The starting design is a 70-residue minibinder whose two helices and connecting loop lie against a YjjG-family noncanonical pyrimidine nucleotidase from Cytophagales.

Target sequence: MLQNIKNAKYNKLKIRHLFFDLDHTLWDFEKNSEICIRQIYEQHKGIFPDNVDFDFFFQKFSSINSAMWNQLDLSLITHDYLRTFRFQKVLQALEIDIDERFSLELNQTLLDLLPHQHHLMDDAFDTLEVLAARDYKMHIISNGYQDIQIKKMKSGGIYHFFDQIITNDIAGARKPEKAIFDFALERANANIENSIMIGDNLIADIEGAKNAGLCTIYFNPELGGNDSENISELKYLLEIL

Starting design: MTEIQRDVKMLGLYVQDAIKQITQFFNLFILGENGEEATDETYKLFFKLVEEILERLDKSRKEIEEKLNQ

Co-folded model of the target and the binder:
């Protein structure tokens, strides 16, 4: 058992710093956002026609939110654009017209609710616990805001595992930009040879970190299996670290 | 699995993701599943998305070819 750890690929490569994405990787954004969007739906039920139930509203939120974040990750829209228009576009898809001020209000409600949600991706806590016991230095690189991401981590009970928490607002850069990875390495007192990025986003996390020179592990629960670079289960990290 | 084999598998994942992103944008914003008519700016944004994705895919393909020729 301990002998197998010594033979793990990344232990042989002397990896000692693990940089994790937060949302969709450790903190279950889909489940936690569903809870928050349900509260928003119930709070504003009077604006929804009878043929728009919660499931339909949440499906539109999920698809549009995903599409807008992908555009932001490619720098095709700004973060301010996403925050201002996300709910307006979701409600437009449901034939409900709202103005920008109400769209911003709904977005602020979401931001107020999200950090209090506690659901983690499967095996996240137990995996982090074992990795900490193996004396890995663990850090976060997130395109979110520092205070919000810290609250999510505290609500999920995982804040204490992490040394450096690098966010867009602290770094002055966002994934996949090389600058945020360089900033994270400096803050962690790490270098590219002993560091690995672990995340669920092919552009922001994986391509970004590879272009910055880091080793990467892509996490996607929909993958058909696990290997040293692509995993469908977080607990598989314990086989390769 | 060799390094080249892993690189090809990763490129396959990038292709699958590209199809998802392009299809999602087209359905939501071009075909109007978001309830909004596509404008000239909508079409410009779509073509920029496709262009950016194709450039990233082509970069990955070239890197694999360089390794094969070493």
């Amino acid at each position: 058992m301990l002998q197998n750890i010594k033979n793990a690929k990344y232990n042989k490569l002397k990896i000692r710093h693990l940089f994790f994405d937060l949302d969709h990787t450790l903190w279950d954004f889909e489940k936690n956002s569903e809870i928050c969007i349900r509260q928003i739906y119930e709070q504003h039920k009077g604006i929804f026609p009878d043929n728009v139930d919660f499931d339909f509203f949440f499906q539109k939120f999920s698809s549009i939110n995903s599409a807008m974040w992908n555009q932001l990750d490619l720098s095709l829209i700004t973060h301010d654009y996403l925050r201002t228009f996300r709910f307006q576009k979701v409600l437009q898809a449901l034939e409900i017209d709202i103005d920008e001020r109400f769209s911003l209000e709904l977005n602020q409600t979401l931001l107020d609710l999200l950090p209090h949600q506690h659901h983690l991706m499967d095996d996240a806590f137990d995996t982090l616990e074992v990795l900490a016991a193996r004396d890995y230095k663990m850090h976060i690189i997130s395109n979110g805001y520092q205070d919000i991401q810290i609250k999510k981590m505290k609500s999920g009970g995982i804040y204490h595992f992490f040394d450096q928490i690098i966010t867009n607002d602290i770094a002055g850069a966002r994934k996949p930009e090389k600058a945020i990875f360089d900033f994270a390495l400096e803050r962690a007192n790490a270098n590219i040879e002993n560091s690995i990025m672990i995340g669920d986003n092919l552009i922001a996390d994986i391509e970004g970190a590879k272009n910055a020179g880091l080793c990467t592990i892509y996490f996607n629960p929909e993958l058909g299996g696990n290997d040293s670079e692509n995993i469908s289960e977080l607990k598989y990290l314990l086989e390769i670290l | 699995m060799t390094e080249i084999q892993r690189d090809v598998k990763m490129l396959g994942l990038y292709v699958q993701d590209a199809i998802k992103q392009i299809t999602q944008f087209f359905n939501l914003f071009i075909l109007g599943e978001n309830g909004e008519e596509a404008t000239d700016e909508t079409y410009k944004l779509f073509f920029k998305l496709v262009e950016e994705i194709l450039e990233r895919l082509d970069k990955s393909r070239k890197e694999i070819e360089e390794k094969l020729n070493q």

Helix 1 stretches from target E229, past L202, to I64. The loop meets target K89, Q92 and A93, and helix 2 returns along target L76, L74 and E207. All structures and binding effects here are computed, not measured, and may be mistaken. Each mutant is made from, and compared with, the best binder so far, called the baseline.

## Mutant 1

What does K9T+Q24Y do in helix 1?

Prediction: The pair is computed to be highly unfavorable. In the baseline, binder K9 forms a salt bridge with target D227, while Q24 hydrogen-bonds to the backbone of target S63 and touches A67. The mutant cannot be placed reliably. Losing those polar links may be responsible, but neither change is tested alone.

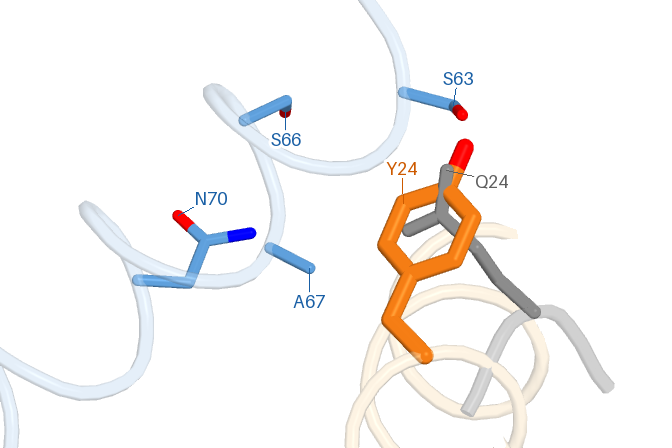
Q24Y near target S63, S66, A67 and N70, with the old side chain gray, the new one orange and target residues blue. Each close-up shows one of several predicted models, with close polar atoms joined by dashes; only those that persist from model to model count as bonds in the text.

## Mutant 2

How does L28F, further along helix 1, fare?

Prediction: It is predicted to bind worse. L28 rests against target I64, and phenylalanine yields no dependable pose. The site may lack room for a rigid ring.

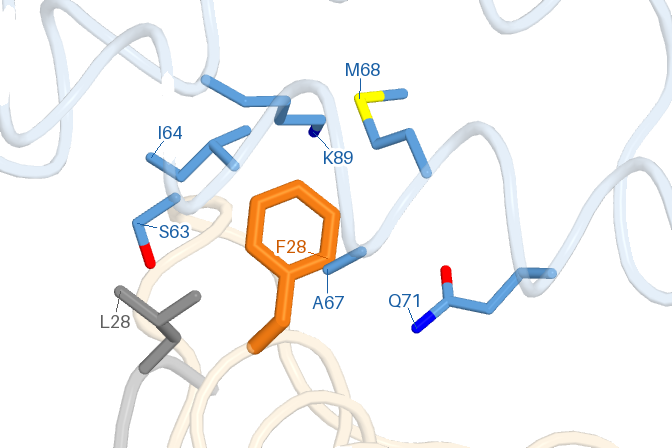
L28F among target S63, I64, A67 and M68.

## Mutant 3

What follows from Q16I in helix 1?

Prediction: The change is predicted to be tolerated, without benefit, so the baseline stays. Neither side chain makes lasting contact with the target, which probably explains the indifference.

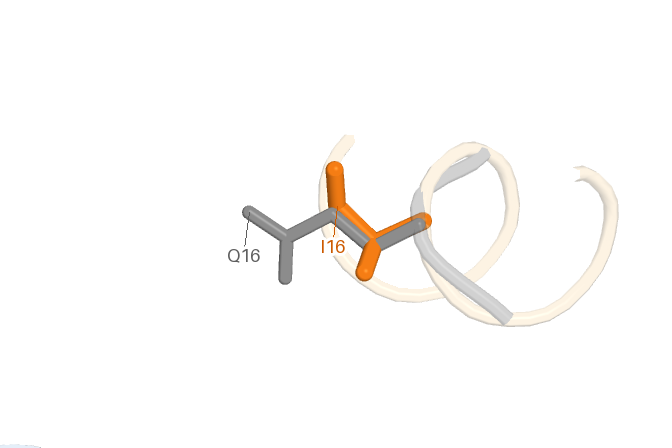
Q16I, with no target residue close enough to draw.

## Mutant 4

How does Y14Q+E52K, one change per helix, affect binding?

Prediction: It is predicted to boost binding and becomes the baseline. Y14 lies against target L202 and E207, whereas Q14 hydrogen-bonds to E207. Like E52, K52 touches target L74, but it also reaches L76 and hydrogen-bonds to the L74 backbone. Lysine can donate to a carbonyl, which charged glutamate cannot. Elsewhere, binder Q24 gains a hydrogen bond to target N70, and binder L49 meets target L74. Either change could account for the gain.

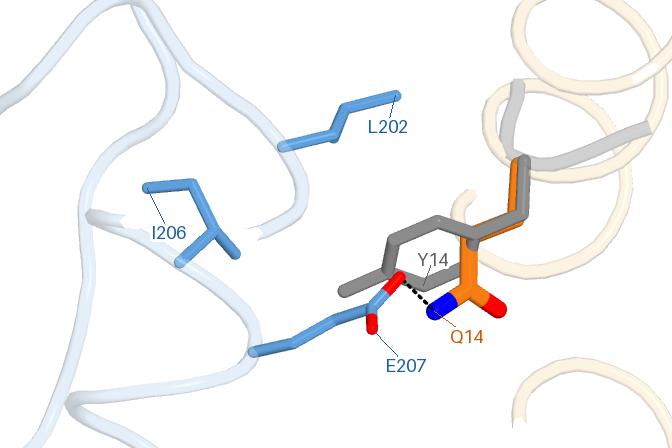
Y14Q beside target L202, I206 and E207.

## Mutant 5

What happens with M10G+F29I in helix 1?

Prediction: This mutant is predicted to bind far worse. M10 nestles against target L202 and I206, while F29 only grazes target A67, Q71 and K89. No trustworthy pose emerges for the mutant. Glycine removes a hydrophobic side chain and tends to loosen helices, a plausible cause, though F29I may contribute.

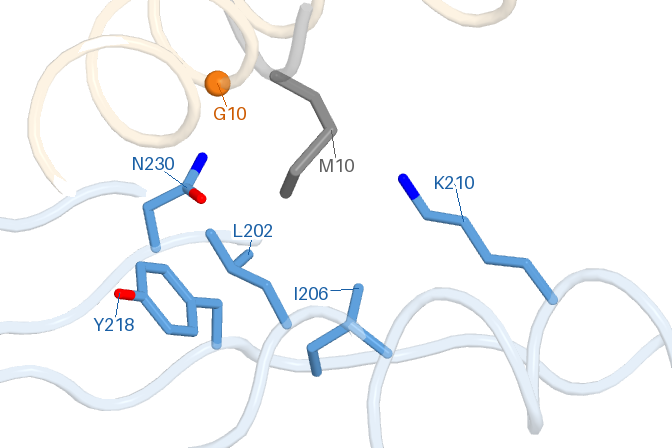
M10G near target L202, I206 and Y218.

## Mutant 6

What is the effect of L49K in helix 2?

Prediction: It is predicted to be severely damaging. L49 sits against target L74 and L76, and with lysine the binder's placement becomes uncertain. A charge is probably costly against these nonpolar side chains.

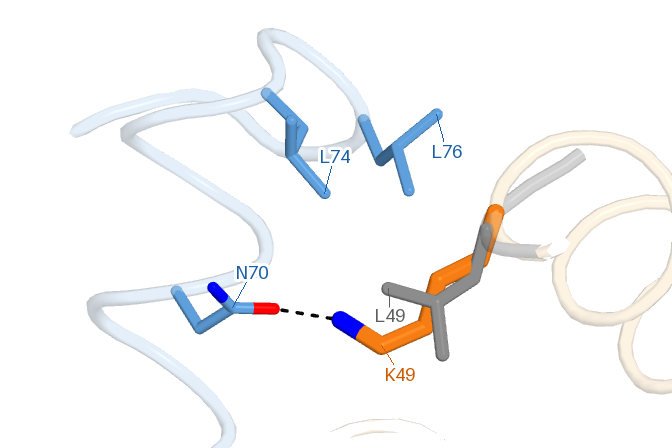
L49K beside target N70, L74 and L76.

## Mutant 7

How does the charge reversal R6E in helix 1 fare?

Prediction: It is computed to be neutral and is not kept. R6 forms a salt bridge with target E229 but lies near the positive target K9. E6 still touches E229, now with like charges adjacent, and binder Q24 gains a hydrogen bond to target S66. In such mixed surroundings, gains and losses may cancel.

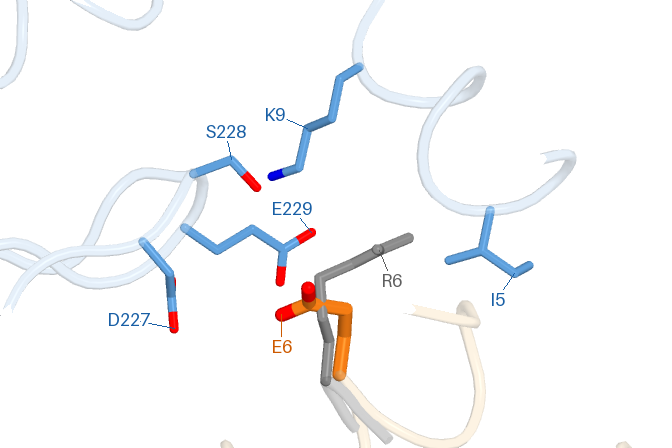
R6E near target K9, D227 and E229.

## Mutant 8

What does K48F do in helix 2?

Prediction: It is predicted to diminish binding sharply. K48 leans on target L76, and the mutant has no reliable pose. Phenylalanine might seem a natural partner for leucine, so that contact alone does not explain the loss.

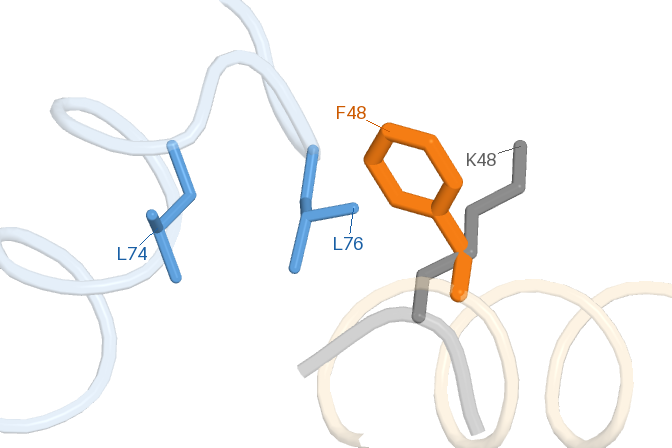
K48F beside target L74 and L76.

## Mutant 9

What comes of E3Q+E36V, in helix 1 and the loop?

Prediction: The pair is predicted to be advantageous and is carried forward. E3 has no stable partner, while Q3 brushes target E229. V36 keeps the contact E36 makes with target Q92 but gives up the salt bridge to K89. Binder N34 settles against target A93, while binder K48 and R56 lose their packing with target L76 and I203, respectively. These contacts offer no clear explanation, and neither change is isolated.

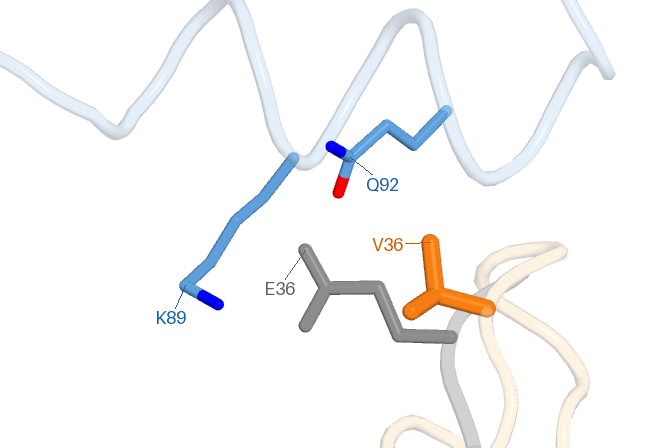
E36V beside target K89 and Q92.

## Mutant 10

How does I53H in helix 2 compare with the baseline?

Prediction: It is predicted to bind better and takes over as the baseline. I53 scarcely reaches target L74, whereas H53 rests against it, perhaps because a flat ring fits that surface more closely. Binder R56 regains target I203, although binder L49 loses target L74.

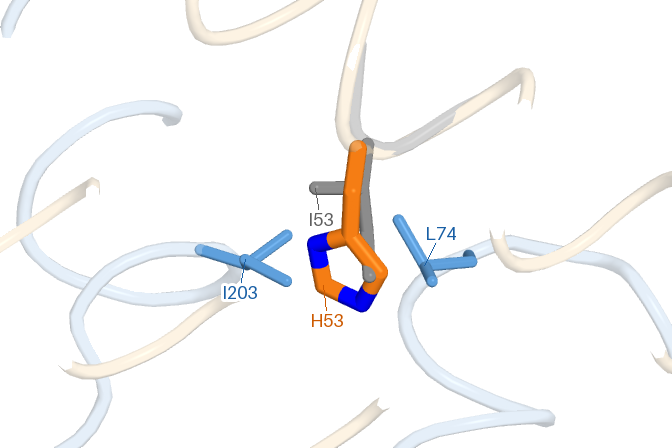
I53H near target L74 and I203.

## Mutant 11

What does R56K in helix 2 do to binding?

Prediction: It is computed to be unfavorable. Both residues form a salt bridge with target E207, but lysine lies against target L74 instead of I203. Charge alone seems insufficient, and arginine's longer reach and flat end may matter.

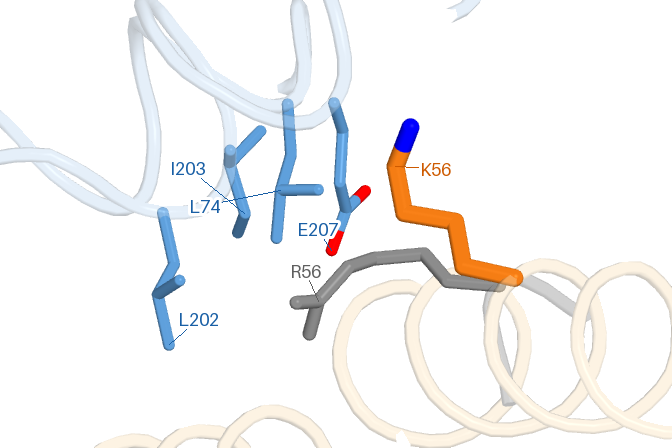
R56K among target L74, I203 and E207.

## Mutant 12

How does M10S+L13I in helix 1 turn out?

Prediction: The pair is predicted to diminish binding. M10 covers target L202 and I206, while S10 only skims target K210, E229 and N230. I13 retains the contacts of L13 with target Y218 and L223 and adds L202 and N230. Binder N34 loses its packing with target A93. The missing methionine may outweigh the added contacts, though the two changes are not separated.

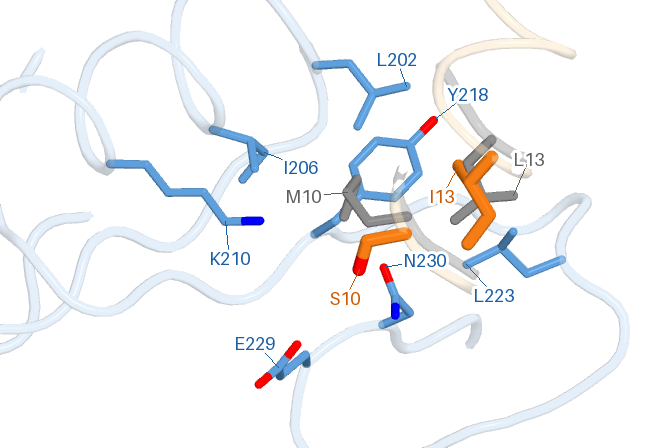
M10S+L13I near target L202, I206, Y218 and L223.

## Mutant 13

What results from K48W in helix 2?

Prediction: The mutant is predicted to bind worse. In this baseline K48 makes only glancing contact with target L76, as does W48, so the contacts leave the result unexplained. Together with K48F, it suggests that aromatic bulk suits this position poorly.

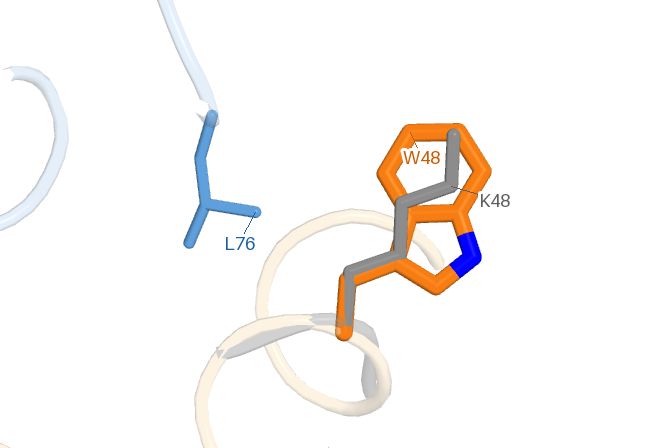
K48W beside target L76.

## Mutant 14

What is the effect of F25Y+N34V, in helix 1 and the loop?

Prediction: It is predicted to be damaging. Either ring at position 25 lies against target Q71. V34 keeps the contact of N34 with target A93, adds a backbone-to-backbone hydrogen bond there and reaches target I64. Nothing in these contacts accounts for the decline, which could stem from either change.

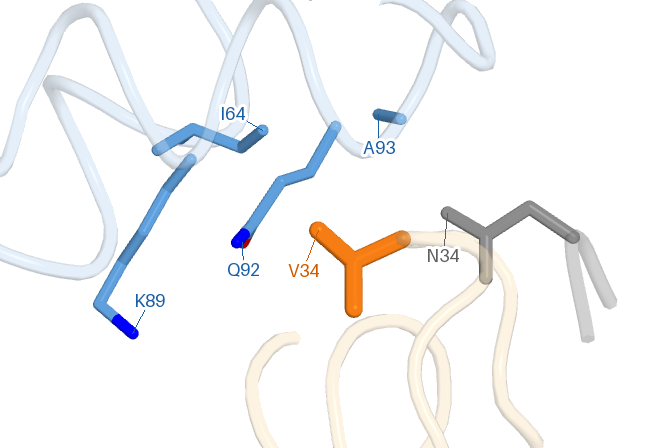
N34V near target I64, K89, Q92 and A93, with the old binder laid onto the new pose.

## Mutant 15

How does N34A+E37P in the loop fare?

Prediction: It is predicted to leave binding about the same, and the baseline stands. A34 trades packing against target A93 for a hydrogen bond between their backbones, which needs no particular side chain. Neither E37 nor P37 engages the target consistently. Binder L49 regains target L74.

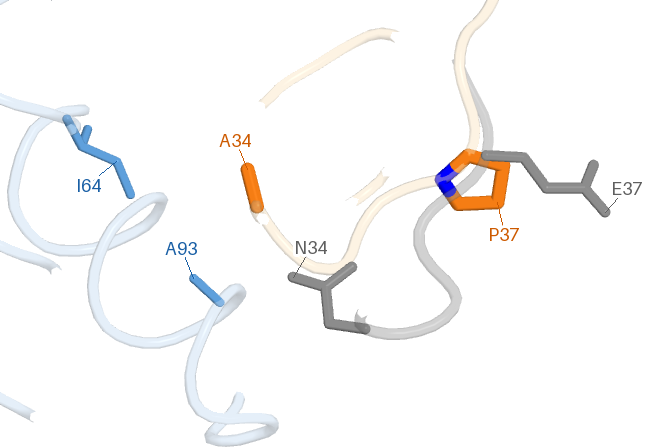
N34A+E37P with target I64 and A93, the old binder superimposed on the new pose.

## The final design and what the target wants

The best design overall is mutant 10, which carries E3Q+Y14Q+E36V+E52K+I53H. It is predicted to bind far better than the start, with a confidently modelled interface.

Final design: MTQIQRDVKMLGLQVQDAIKQITQFFNLFILGENGVEATDETYKLFFKLVEKHLERLDKSRKEIEEKLNQ

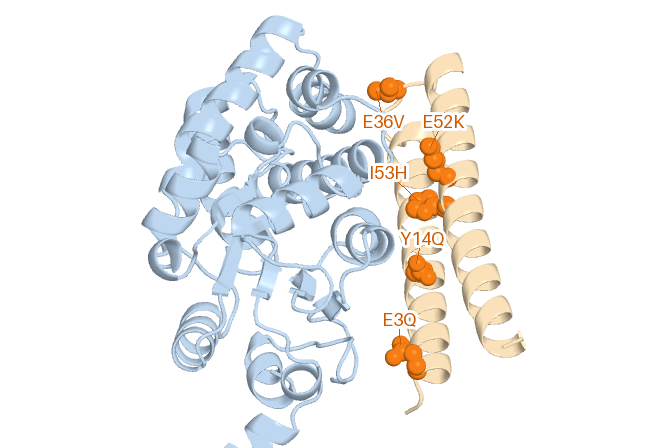
The final complex, with the target pale blue, the binder pale orange and side chains that differ from the start as orange spheres.

Along helix 1, the predictions favor nonpolar side chains facing nonpolar target surface: M10 against target L202 and I206, L13 against target Y218 and L223, and L28 against target I64. They also favor designs with hydrogen-bonding glutamines at 14 and 24, facing target E207 and the S63 backbone, and with binder K9 paired to target D227. Of these positions, only 28 is tested alone.

On helix 2, the favored arrangement surrounds target L74 and L76 with leucine at 49, lysine at 52 and histidine at 53, while arginine at 56 spans target I203 and E207. The evidence for K52 is shared with Q14, just as uncharged Q3 and V36 are favored only as a pair.

The predictions argue against aromatic rings at binder positions 28 and 48, lysine at 49 or 56, and the combinations K9T+Q24Y, F25Y+N34V and both pairs that shrink M10. They leave more freedom at 6 and 16, and accept N34A+E37P in the loop.